Supplementary Note: Computed effects of mutations in a minibinder against a Vibrionaceae RiboL-PSP-HEPN domain-containing protein

The target was a RiboL-PSP-HEPN domain-containing protein from Vibrionaceae, and the sequence shown may be one domain of it. HEPN domains are common in prokaryotic toxin–antitoxin and defence systems, where many act as ribonucleases.

Target sequence: MKLIHINPNVKYNESFLEDTYRMATYTSLNLGGKTELFILKMHLCIEEMFEKIIKKSFPYPNSILKSELSFSQKHGIIKAILYRDDIALMFRDIDLLNKIRNELAHNLESQKYAQRLAELDTNLEISSGFELTPESLNLLQKRYQCLYGSLLDIYSQI

The site combined three stretches of the target: the N-terminal segment from Met1 to Asn13, the helix from Phe16 to Ala24, and the C-terminal helix from Lys142 to Gln157. It was largely hydrophobic and aromatic, with polar and charged groups such as Lys2, Asn7, Asp19, Lys142 and Asp153 among the greasy ones.

The binder was an 81-residue helical minibinder.

Starting binder sequence: MSKEELYNSPEYKKALSIIAEMAKALAEALEKGEIDEDEVKEYLKGYIALLRQAGLDDEQIKEFLLEKANVTEEQFEELTS

Computed backbone of the complex, before any changes:
């Protein structure tokens, strides 16, 4: 296969490979469709993107990053840097995804898990326990890719 | 690492292949009515950001997305305006 002709005047960003793998987490990793594993991995990838945005947004980011902040604390910093009304839905969805992950991680009652899923998207259906139907897992994966892509778009502009 | 070494690397080619797979799945979902036009625009933002990171210019990104996603030229223009 021939290499795609790349315009020499456009700058390559070294994070391309990593960001591609992070966005494609479920599809590229062949995780077998397990909802719990996907939710834990997407949460990690979003948190890592928060760290990249913080690193790029502050003159001395290591003072923040070395303090080992929680997901929620990093999310608060991201809101302080980036909040706009046109992306408010993104921040709400990230909060809901964090709550969903917390319900999984603590083996909490399935009612709260189902409630948080419905708040995120009423079309998400549980097959059993914490496992989504295949169609709903695919929908959740697409919502993740949209959220990660929005953060990546913001990161690329700062 | 030189740009020539990167662009010929298996890792770079695999990453572009992964983006192509995601774009193909998006096009199939749109054709089946599983997602709507507004959702397509949201998903495309992330793909465009990745392709810019890969070193593609706007014309190359357009060609890549039109070939791999069932996105009309009109939809692409609206997204990148």
């Amino acid at each position: 296969m021939k290499l795609i002709h790349i315009n020499p005047n456009v700058k390559y960003n070294e994070s391309f490979l990593e960001d591609t793998y992070r966005m494609a987490t479920y599809t590229s990793l062949n995780l077998g469709g397990k909802t719990e594993l996907f939710i834990l991995k997407m949460h990690l990838c979003i948190e890592e993107m928060f760290e990249k945005i913080i690193k790029k947004s502050f003159p001395y980011p290591n003072s923040i990053l070395k303090s080992e902040l929680s997901f929620s604390q990093k999310h608060g910093i991201i809101k302080a840097i980036l909040y706009r009304d046109d992306i408010a839905l993104m921040f709400r969805d990230i909060d809901l995804l964090n709550k969903i992950r917390n319900e999984l991680a603590h083996n909490l009652e399935s009612q709260k898990y189902a409630q948080r899923l419905a708040e995120l998207d009423t079309n998400l259906e549980i097959s059993s326990g914490f496992e989504l139907t295949p169609e709903s897992l695919n929908l959740l994966q697409k919502r993740y890719q949209c959220l990660y892509g929005s953060l990546l778009d913001i990161y690329s502009q700062i | 690492m030189s740009k020539e070494e990167l662009y010929n690397s298996p890792e770079y080619k695999k990453a572009l292949s992964i983006i192509a797979e995601m774009a193909k799945a998006l096009a199939e979902a749109l054709e089946k009515g599983e997602i709507d036009e507004d959702e397509v625009k949201e998903y495309l933002k992330g793909y465009i950001a990745l392709l810019r990171q890969a070193g593609l210019d706007d014309e190359q990104i357009k060609e890549f997305l039109l070939e791999k996603a069932n996105v009309t030229e009109e939809q692409f223009e609206e997204l990148t305006s």

In the starting model, binder helix 2 lay against target Phe16, Thr20 and Met23, while binder helix 3 reached both Asp19 and the C-terminal helix. All structures and binding effects reported here were computed, not measured experimentally. Each mutant was compared with the parent sequence, meaning the best design at that point.

1. Ala29→Trp and Leu50→Glu were introduced together. Predicted binding was much weaker, and the parent sequence was kept. Leu50, on binder helix 3, had lain against target Asp19, Thr20, Met23 and Leu152; Ala29, on helix 2, had only grazed Lys142. The mutant was not placed reliably on the target, so no new contacts could be read. A negative charge close to target Asp19 and two hydrophobic residues was probably unfavourable, though the tryptophan may also have contributed.

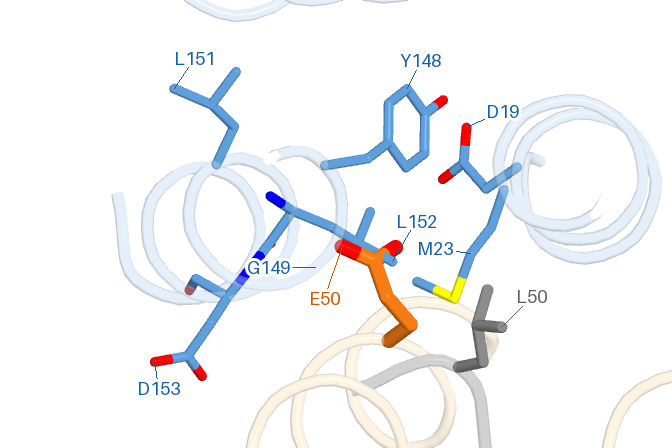
Binder Leu50→Glu laid onto the parent pose, with the old side chain gray, the new one orange, and target Asp19, Met23 and Leu152 among the residues in blue. Only one of the repeated predictions is pictured each time, with dashes for its possible hydrogen bonds; some don't hold up in repeat predictions, and the text doesn't count them.

2. The next mutant carried Lys13→Glu, Ala15→Glu and Ala25→Val, all on binder helix 2. It was expected to reduce affinity greatly, so the parent sequence did not change. Ala15 had been in contact with target Phe16 and Thr20, whereas Lys13 and Ala25 had made only marginal contact with Met1 and Lys142. The model gave no dependable placement. A larger, charged side chain at position 15 probably suited target Phe16 poorly, but the three mutations were not separated.

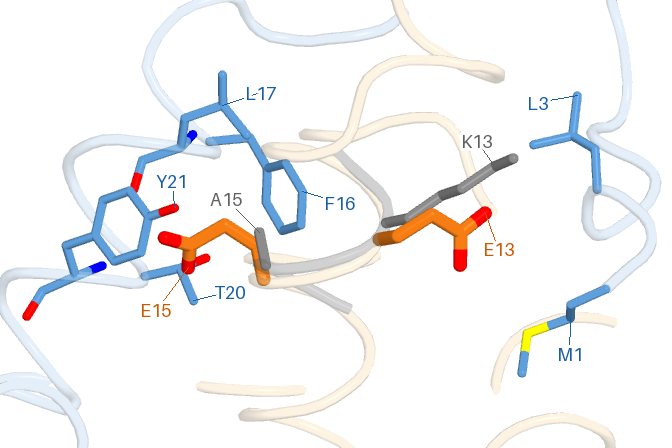
Binder Lys13→Glu and Ala15→Glu laid onto the parent pose, near target Met1, Phe16, Leu17 and Thr20.

3. Met22→Pro was combined with Ala25→Asp on binder helix 2. Predicted binding was greatly reduced, and the parent sequence stood. Met22 had covered target Met23 and Ala24; Ala25 had lain at the edge of Lys142. No trustworthy arrangement of the complex was obtained. Proline tends to disrupt helices, which may have disturbed the whole contact face, although the share due to Asp25 is unknown.

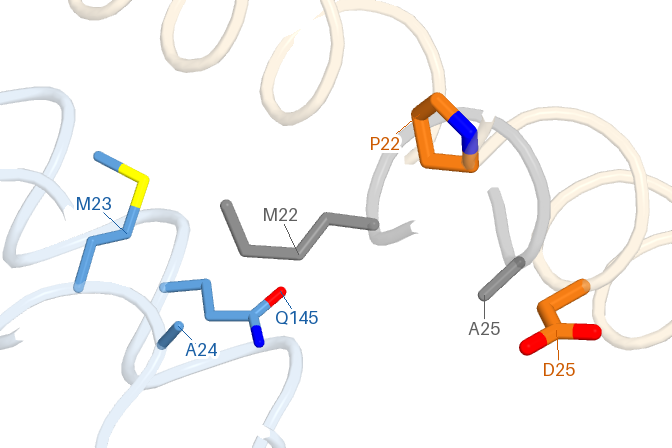
Binder Met22→Pro and Ala25→Asp laid onto the parent pose, near target Met23, Ala24 and Gln145.

4. This mutant paired Leu16→Ala on binder helix 2 with Tyr43→Trp on helix 3. Much weaker binding was predicted, and the parent sequence was retained. Leu16 had contacted target Phe16, and Tyr43 had contacted Lys142 and Cys146. The position of the mutant on the target could not be modelled with certainty. Shortening Leu16 probably removed hydrophobic contact with Phe16; the effect of the bulkier tryptophan cannot be told apart from it.

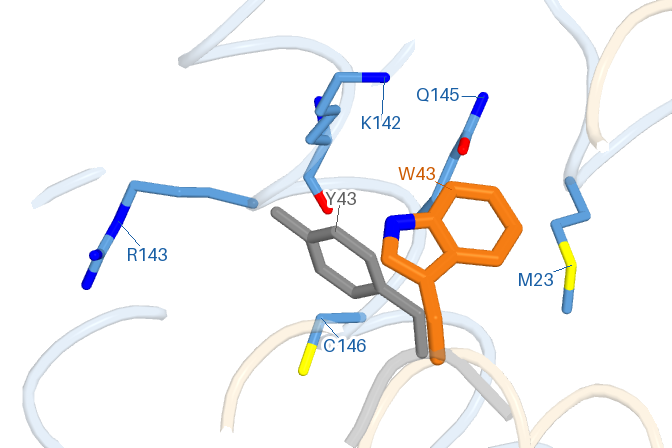
Binder Tyr43→Trp laid onto the parent pose, near target Met23, Lys142, Gln145 and Cys146.

5. Ile35→Tyr, in a binder loop, accompanied Ala54→Phe on helix 3. The pair was expected to reduce affinity severely and was not carried forward. Ala54 had rested against target Phe16, while Ile35 had no lasting contact with the target. The predicted binding mode became uncertain. Phenylalanine is far larger than alanine and may have been too bulky beside Phe16, but Tyr35 was not tested separately.

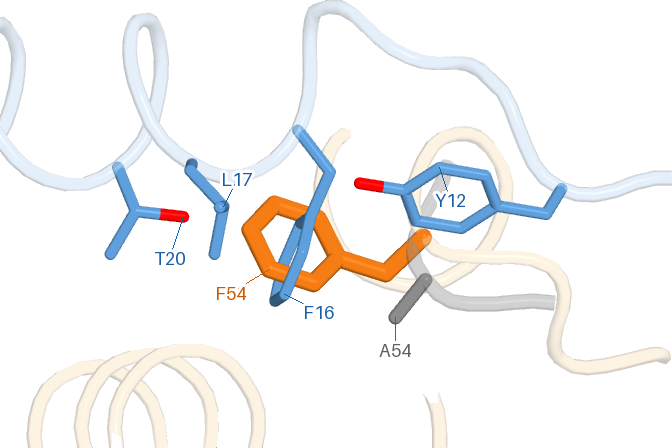
Binder Ala54→Phe laid onto the parent pose, near target Tyr12, Phe16, Leu17 and Thr20.

6. Lys3→Asp on binder helix 1 and Ser17→Glu on helix 2 were tested together. Predicted binding was improved, and this mutant became the parent sequence. Lys3 had lightly touched target Pro8 and Val10, and Asp3 made no lasting contact. Glu17 gained a slight contact with target Met1, where Ser17 had none, while binder Glu11 lost its contact with Leu17. These small changes do not explain the improvement, nor do they show which mutation mattered.

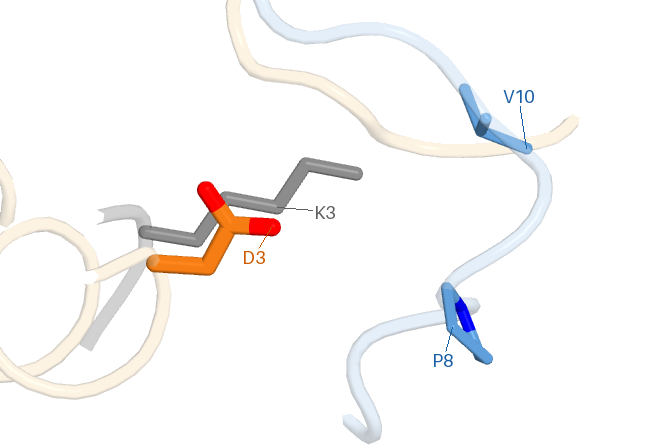
Binder Lys3→Asp, near target Pro8 and Val10.

7. Lys13→Asn was made alone, on binder helix 2. Predicted binding was much weaker, so the parent sequence was unchanged. Lys13 had only brushed target Met1, and the mutant had no reliably modelled position from which to read a replacement contact. The loss can be assigned to this mutation, but so slight a contact does not account for its size.

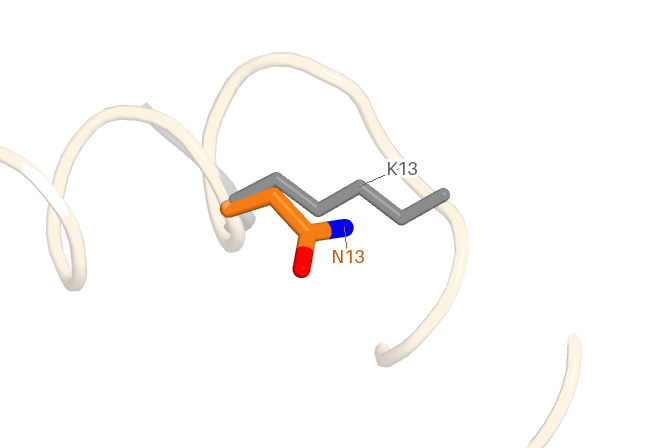
Binder Lys13→Asn laid onto the parent pose, with no target residue close enough to be drawn.

8. Three mutations were combined: Ile19→Ser on binder helix 2, and Tyr47→Leu and Ala54→Gln on helix 3. A large reduction in affinity was expected, and the parent sequence was kept. Ile19 had met target Phe16 and Thr20, Tyr47 had met Met23, and Ala54 had met Phe16. The complex could not be modelled confidently. Small, polar serine probably gave less hydrophobic cover than isoleucine, but the loss belongs to the set as a whole.

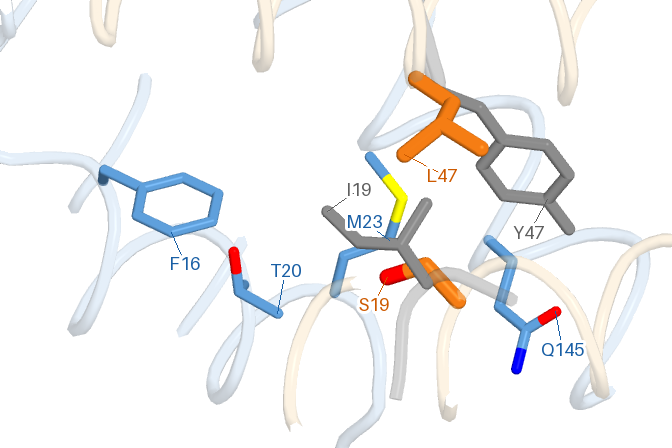
Binder Ile19→Ser and Tyr47→Leu laid onto the parent pose, near target Phe16, Thr20, Met23 and Gln145.

9. Ala49→Lys on binder helix 3 was joined by Asp57→Ser in the following loop. Predicted binding was greatly reduced, and neither mutation was adopted. Ala49 had been in contact with target Leu152, and Asp57 had hydrogen-bonded to Asn7. No credible placement was returned for the mutant. A long, charged lysine was probably a poor replacement for alanine against leucine, while the contribution of Ser57 remains open.

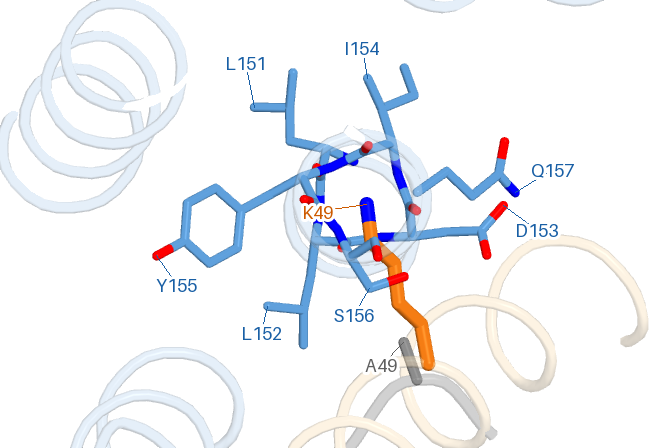
Binder Ala49→Lys laid onto the parent pose, near target Leu152, Asp153, Tyr155 and Ser156.

10. Tyr7→Phe, Ile19→Met and Tyr47→Leu were introduced on binder helices 1, 2 and 3, respectively. Binding was predicted to be much weaker, leaving the parent sequence as it was. Tyr7 had contacted target Ile6 and Tyr12, Ile19 had contacted Phe16 and Thr20, and Tyr47 had contacted Met23. Again the model was too uncertain to show new contacts. All three replacements were hydrophobic, so lost hydrophobicity alone is an unlikely explanation; the contacts do not identify the cause.

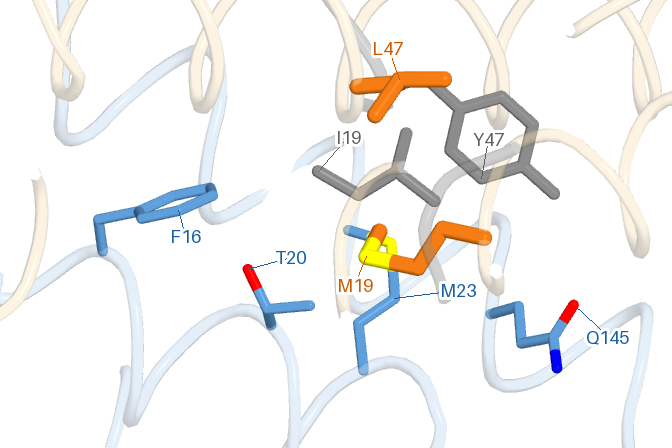
Binder Ile19→Met and Tyr47→Leu laid onto the parent pose, near target Phe16, Thr20, Met23 and Gln145.

11. Glu42→Met was the only change, on binder helix 3. It was expected to enhance affinity and was carried forward in the new parent sequence. Glu42 had made marginal contact with target Cys146; Met42 settled firmly against the same residue. The likely reason is that an uncharged, hydrophobic side chain suited this surface better than a charged one.

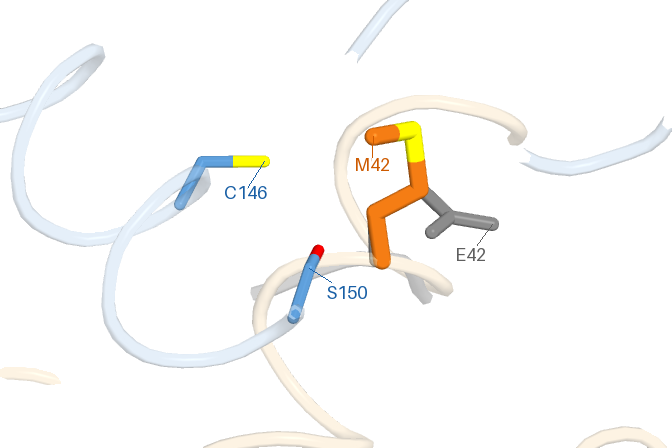
Binder Glu42→Met, near target Cys146 and Ser150.

12. Tyr43→Ile and Gln53→Leu were made together on binder helix 3. Predicted binding was stronger, and the double mutant became the parent sequence. Tyr43 had hydrogen-bonded to the backbone of target Lys142 and Arg143 and touched Lys142, Gln145 and Cys146; Ile43 kept contact with the last two. Gln53 had hydrogen-bonded to Asn13 through its backbone and to Asp19, whereas Leu53 lay against Tyr155 and Ser156. Elsewhere, binder Ile35 gained contact with Lys142, Glu39 with Cys146, and Tyr47 a hydrogen bond to Gln145. Hydrophobic contact may have outweighed the lost hydrogen bonds, though the two mutations were not separated.

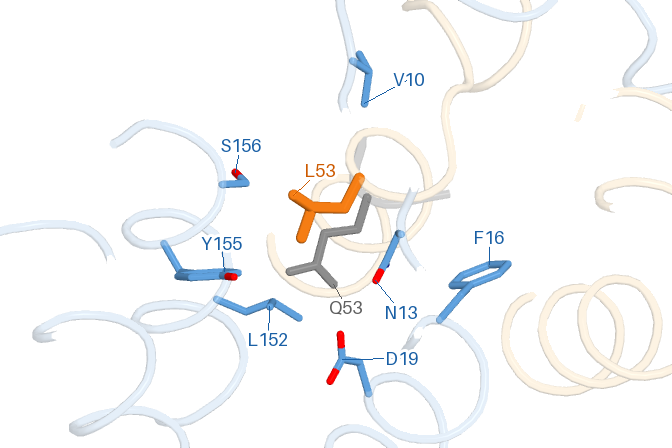
Binder Gln53→Leu, near target Asn13, Phe16, Asp19, Tyr155 and Ser156.

13. Leu51→Phe and Leu53→Ser on binder helix 3 were combined with Glu63→Leu on helix 4. Predicted binding was much weaker, and the parent sequence was retained. Phe51 gained fuller contact with target Phe16, but Ser53 lost Tyr155 and Ser156 and only skimmed Phe16 and Asp19. Residue 63 had no lasting contact before or after. The loss of hydrophobic contact by the smaller, polar Ser53 is a plausible contributor, not an isolated cause.

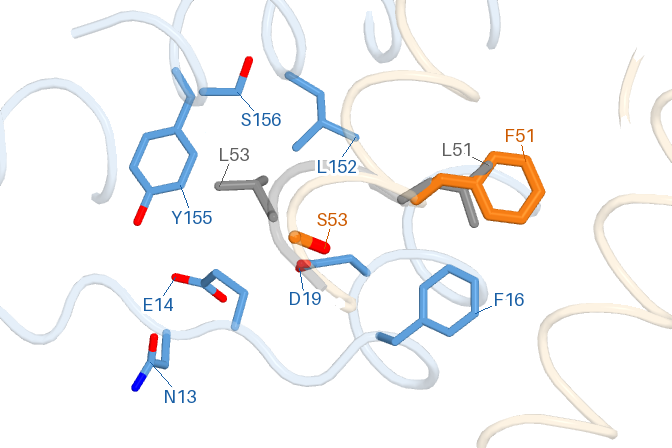
Binder Leu51→Phe and Leu53→Ser, near target Asn13, Phe16, Asp19, Tyr155 and Ser156.

14. Leu16→Gln on binder helix 2 was paired with Leu50→Ala on helix 3. This was expected to reduce affinity strongly and was not carried forward. Gln16 lost Leu16's contact with target Phe16, and Ala50 kept only Asp19 of the four residues Leu50 had touched, giving up Thr20, Met23 and Leu152. Contacts made by binder Ala15, Ile19 and Met22 also thinned, despite new ones from Leu26, Glu34 and Tyr47. Loss of hydrophobic bulk at the two positions probably weakened the interface.

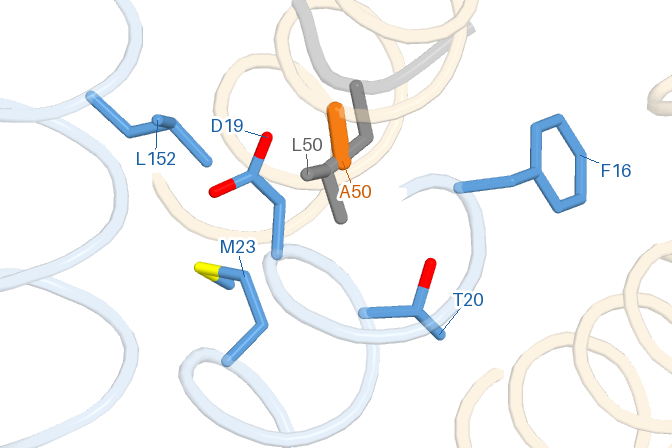
Binder Leu50→Ala, near target Phe16, Asp19, Thr20, Met23 and Leu152.

15. The mutations here were Leu6→Ile, Ala27→Met and Lys68→Asn, on binder helices 1, 2 and 4. Predicted binding was improved, and all three entered the parent sequence. Ile6 preserved Leu6's contact with target Tyr12, residue 27 had no lasting target contact in either form, and residue 68 stayed at the margin of Met1. Binder Arg52 gained a hydrogen bond to Ser156, while Tyr47 lost one to Gln145. The contacts do not explain the gain or identify its source.

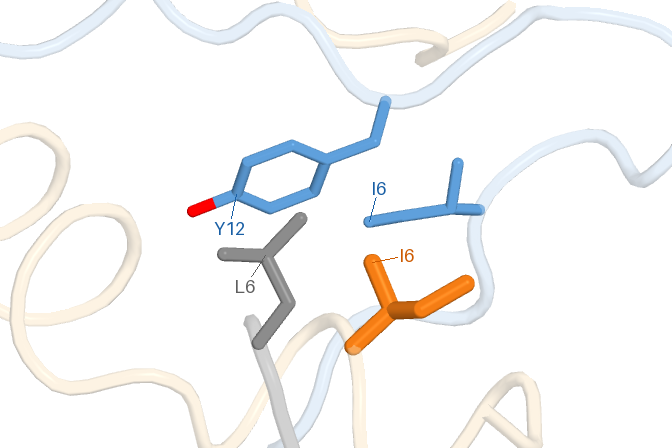
Binder Leu6→Ile, near target Ile6 and Tyr12.

16. Tyr7→Gln on binder helix 1 and Phe64→Ile on helix 4 formed the next mutant. Predicted binding was essentially unchanged, so the parent sequence remained in place. Gln7 still contacted target Ile6, and Ile64 exchanged Phe64's contact with Met1 for one with Ile4. Binder Ile43 gained Met23, but Arg52 lost its hydrogen bond to Ser156. The preserved or exchanged contacts are consistent with the small net effect.

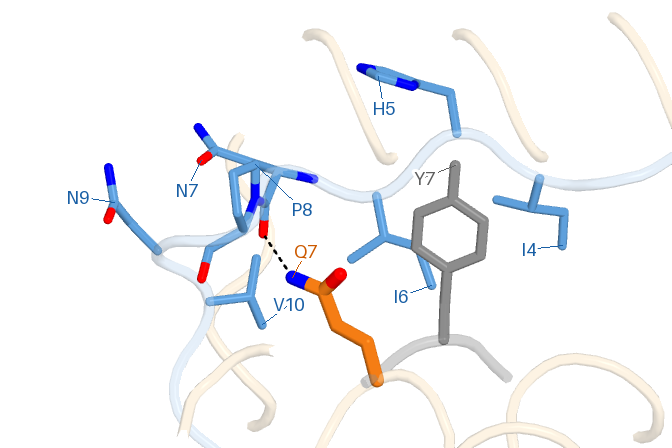
Binder Tyr7→Gln, near target Ile4, Ile6, Pro8 and Val10.

17. Gln60→Pro and Glu63→Met were placed together on binder helix 4. No appreciable change in affinity was expected, and the parent sequence was kept. Gln60 had hydrogen-bonded to the backbone of target His5, and Glu63 had formed a salt bridge with Lys2. Pro60 made only glancing contact with His5, and Met63 had no lasting contact. Binder Ile43 gained Met23, while Arg52 lost its bond to Ser156. The lost polar contacts probably contributed little to predicted binding.

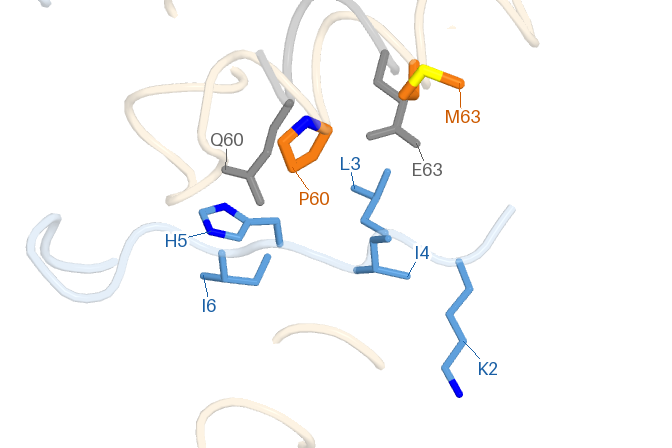
Binder Gln60→Pro and Glu63→Met, near target Lys2, Ile4 and His5.

18. Leu51→Val and Ala54→Glu were combined on binder helix 3. Predicted binding was about the same, and the parent sequence was not replaced. Val51, like Leu51, barely met target Phe16. Glu54 kept Ala54's contact with Phe16 and added contact and a hydrogen bond with Asn13. Binder Gly55, however, lost a backbone hydrogen bond to Asn7. The new polar contact may have been offset by losses such as this one.

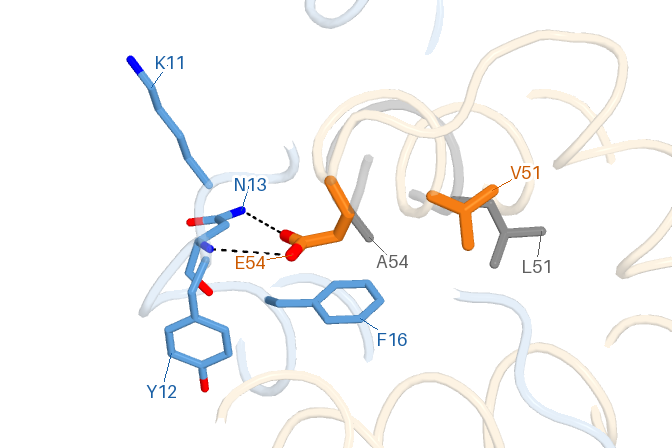
Binder Leu51→Val and Ala54→Glu, near target Tyr12, Asn13 and Phe16.

The best design overall was therefore mutant 15, which combined Lys3→Asp, Leu6→Ile, Ser17→Glu, Ala27→Met, Glu42→Met, Tyr43→Ile, Gln53→Leu and Lys68→Asn. Its predicted binding was far stronger than that of the starting sequence, and its modelled interface was confident.

Best binder sequence: MSDEEIYNSPEYKKALEIIAEMAKALMEALEKGEIDEDEVKMILKGYIALLRLAGLDDEQIKEFLLENANVTEEQFEELTS

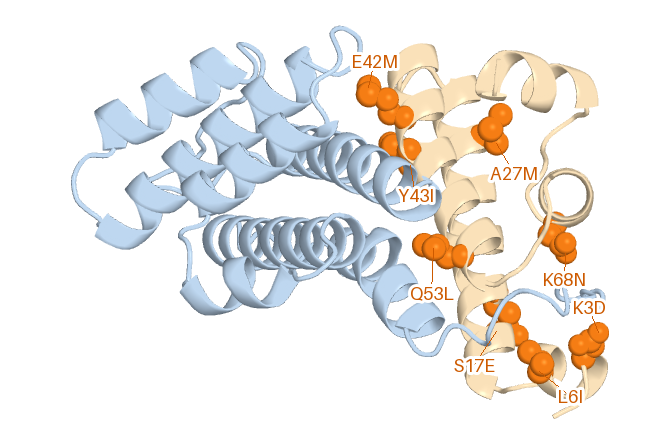
The whole complex of the best design, with the target pale blue, the binder pale orange, and side chains that differ from the start shown as orange spheres.

What this target wants from a binder

The predictions favor a hydrophobic core that joins the target's Phe16–Ala24 helix to its C-terminal helix. Leucine at binder positions 16 and 50 appears important: alanine or a polar or charged residue at either site occurred only in much weaker mutants, though always beside another mutation. Ile19 and Tyr47 are also best kept on present evidence, but they were only ever changed together.

Along target Cys146, methionine at binder position 42 is the clearest gain, since it was tested alone. Isoleucine at 43 and leucine at 53 are favored as a pair, and the poor result of a mutant containing Ser53 fits a need for hydrophobic contact near Tyr155 and Ser156.

Small residues are the safer choice at binder positions 15 and 49, where glutamate and lysine, respectively, appeared in much weaker combinations. Position 54 is less clear: glutamate was tolerated with Val51, while phenylalanine and glutamine occurred in failing groups. Lys13 should be retained, because asparagine alone was predicted to be very damaging, for reasons the contacts do not reveal.

Around the target's N-terminal segment there seems to be more freedom. Gln7 with Ile64, and Pro60 with Met63, left predicted binding about the same, so polar contacts to His5 and Lys2 look helpful at most. The main things to avoid are charge or lost bulk in the hydrophobic core and proline within binder helix 2, with the caution that most of these warnings come from combined mutations.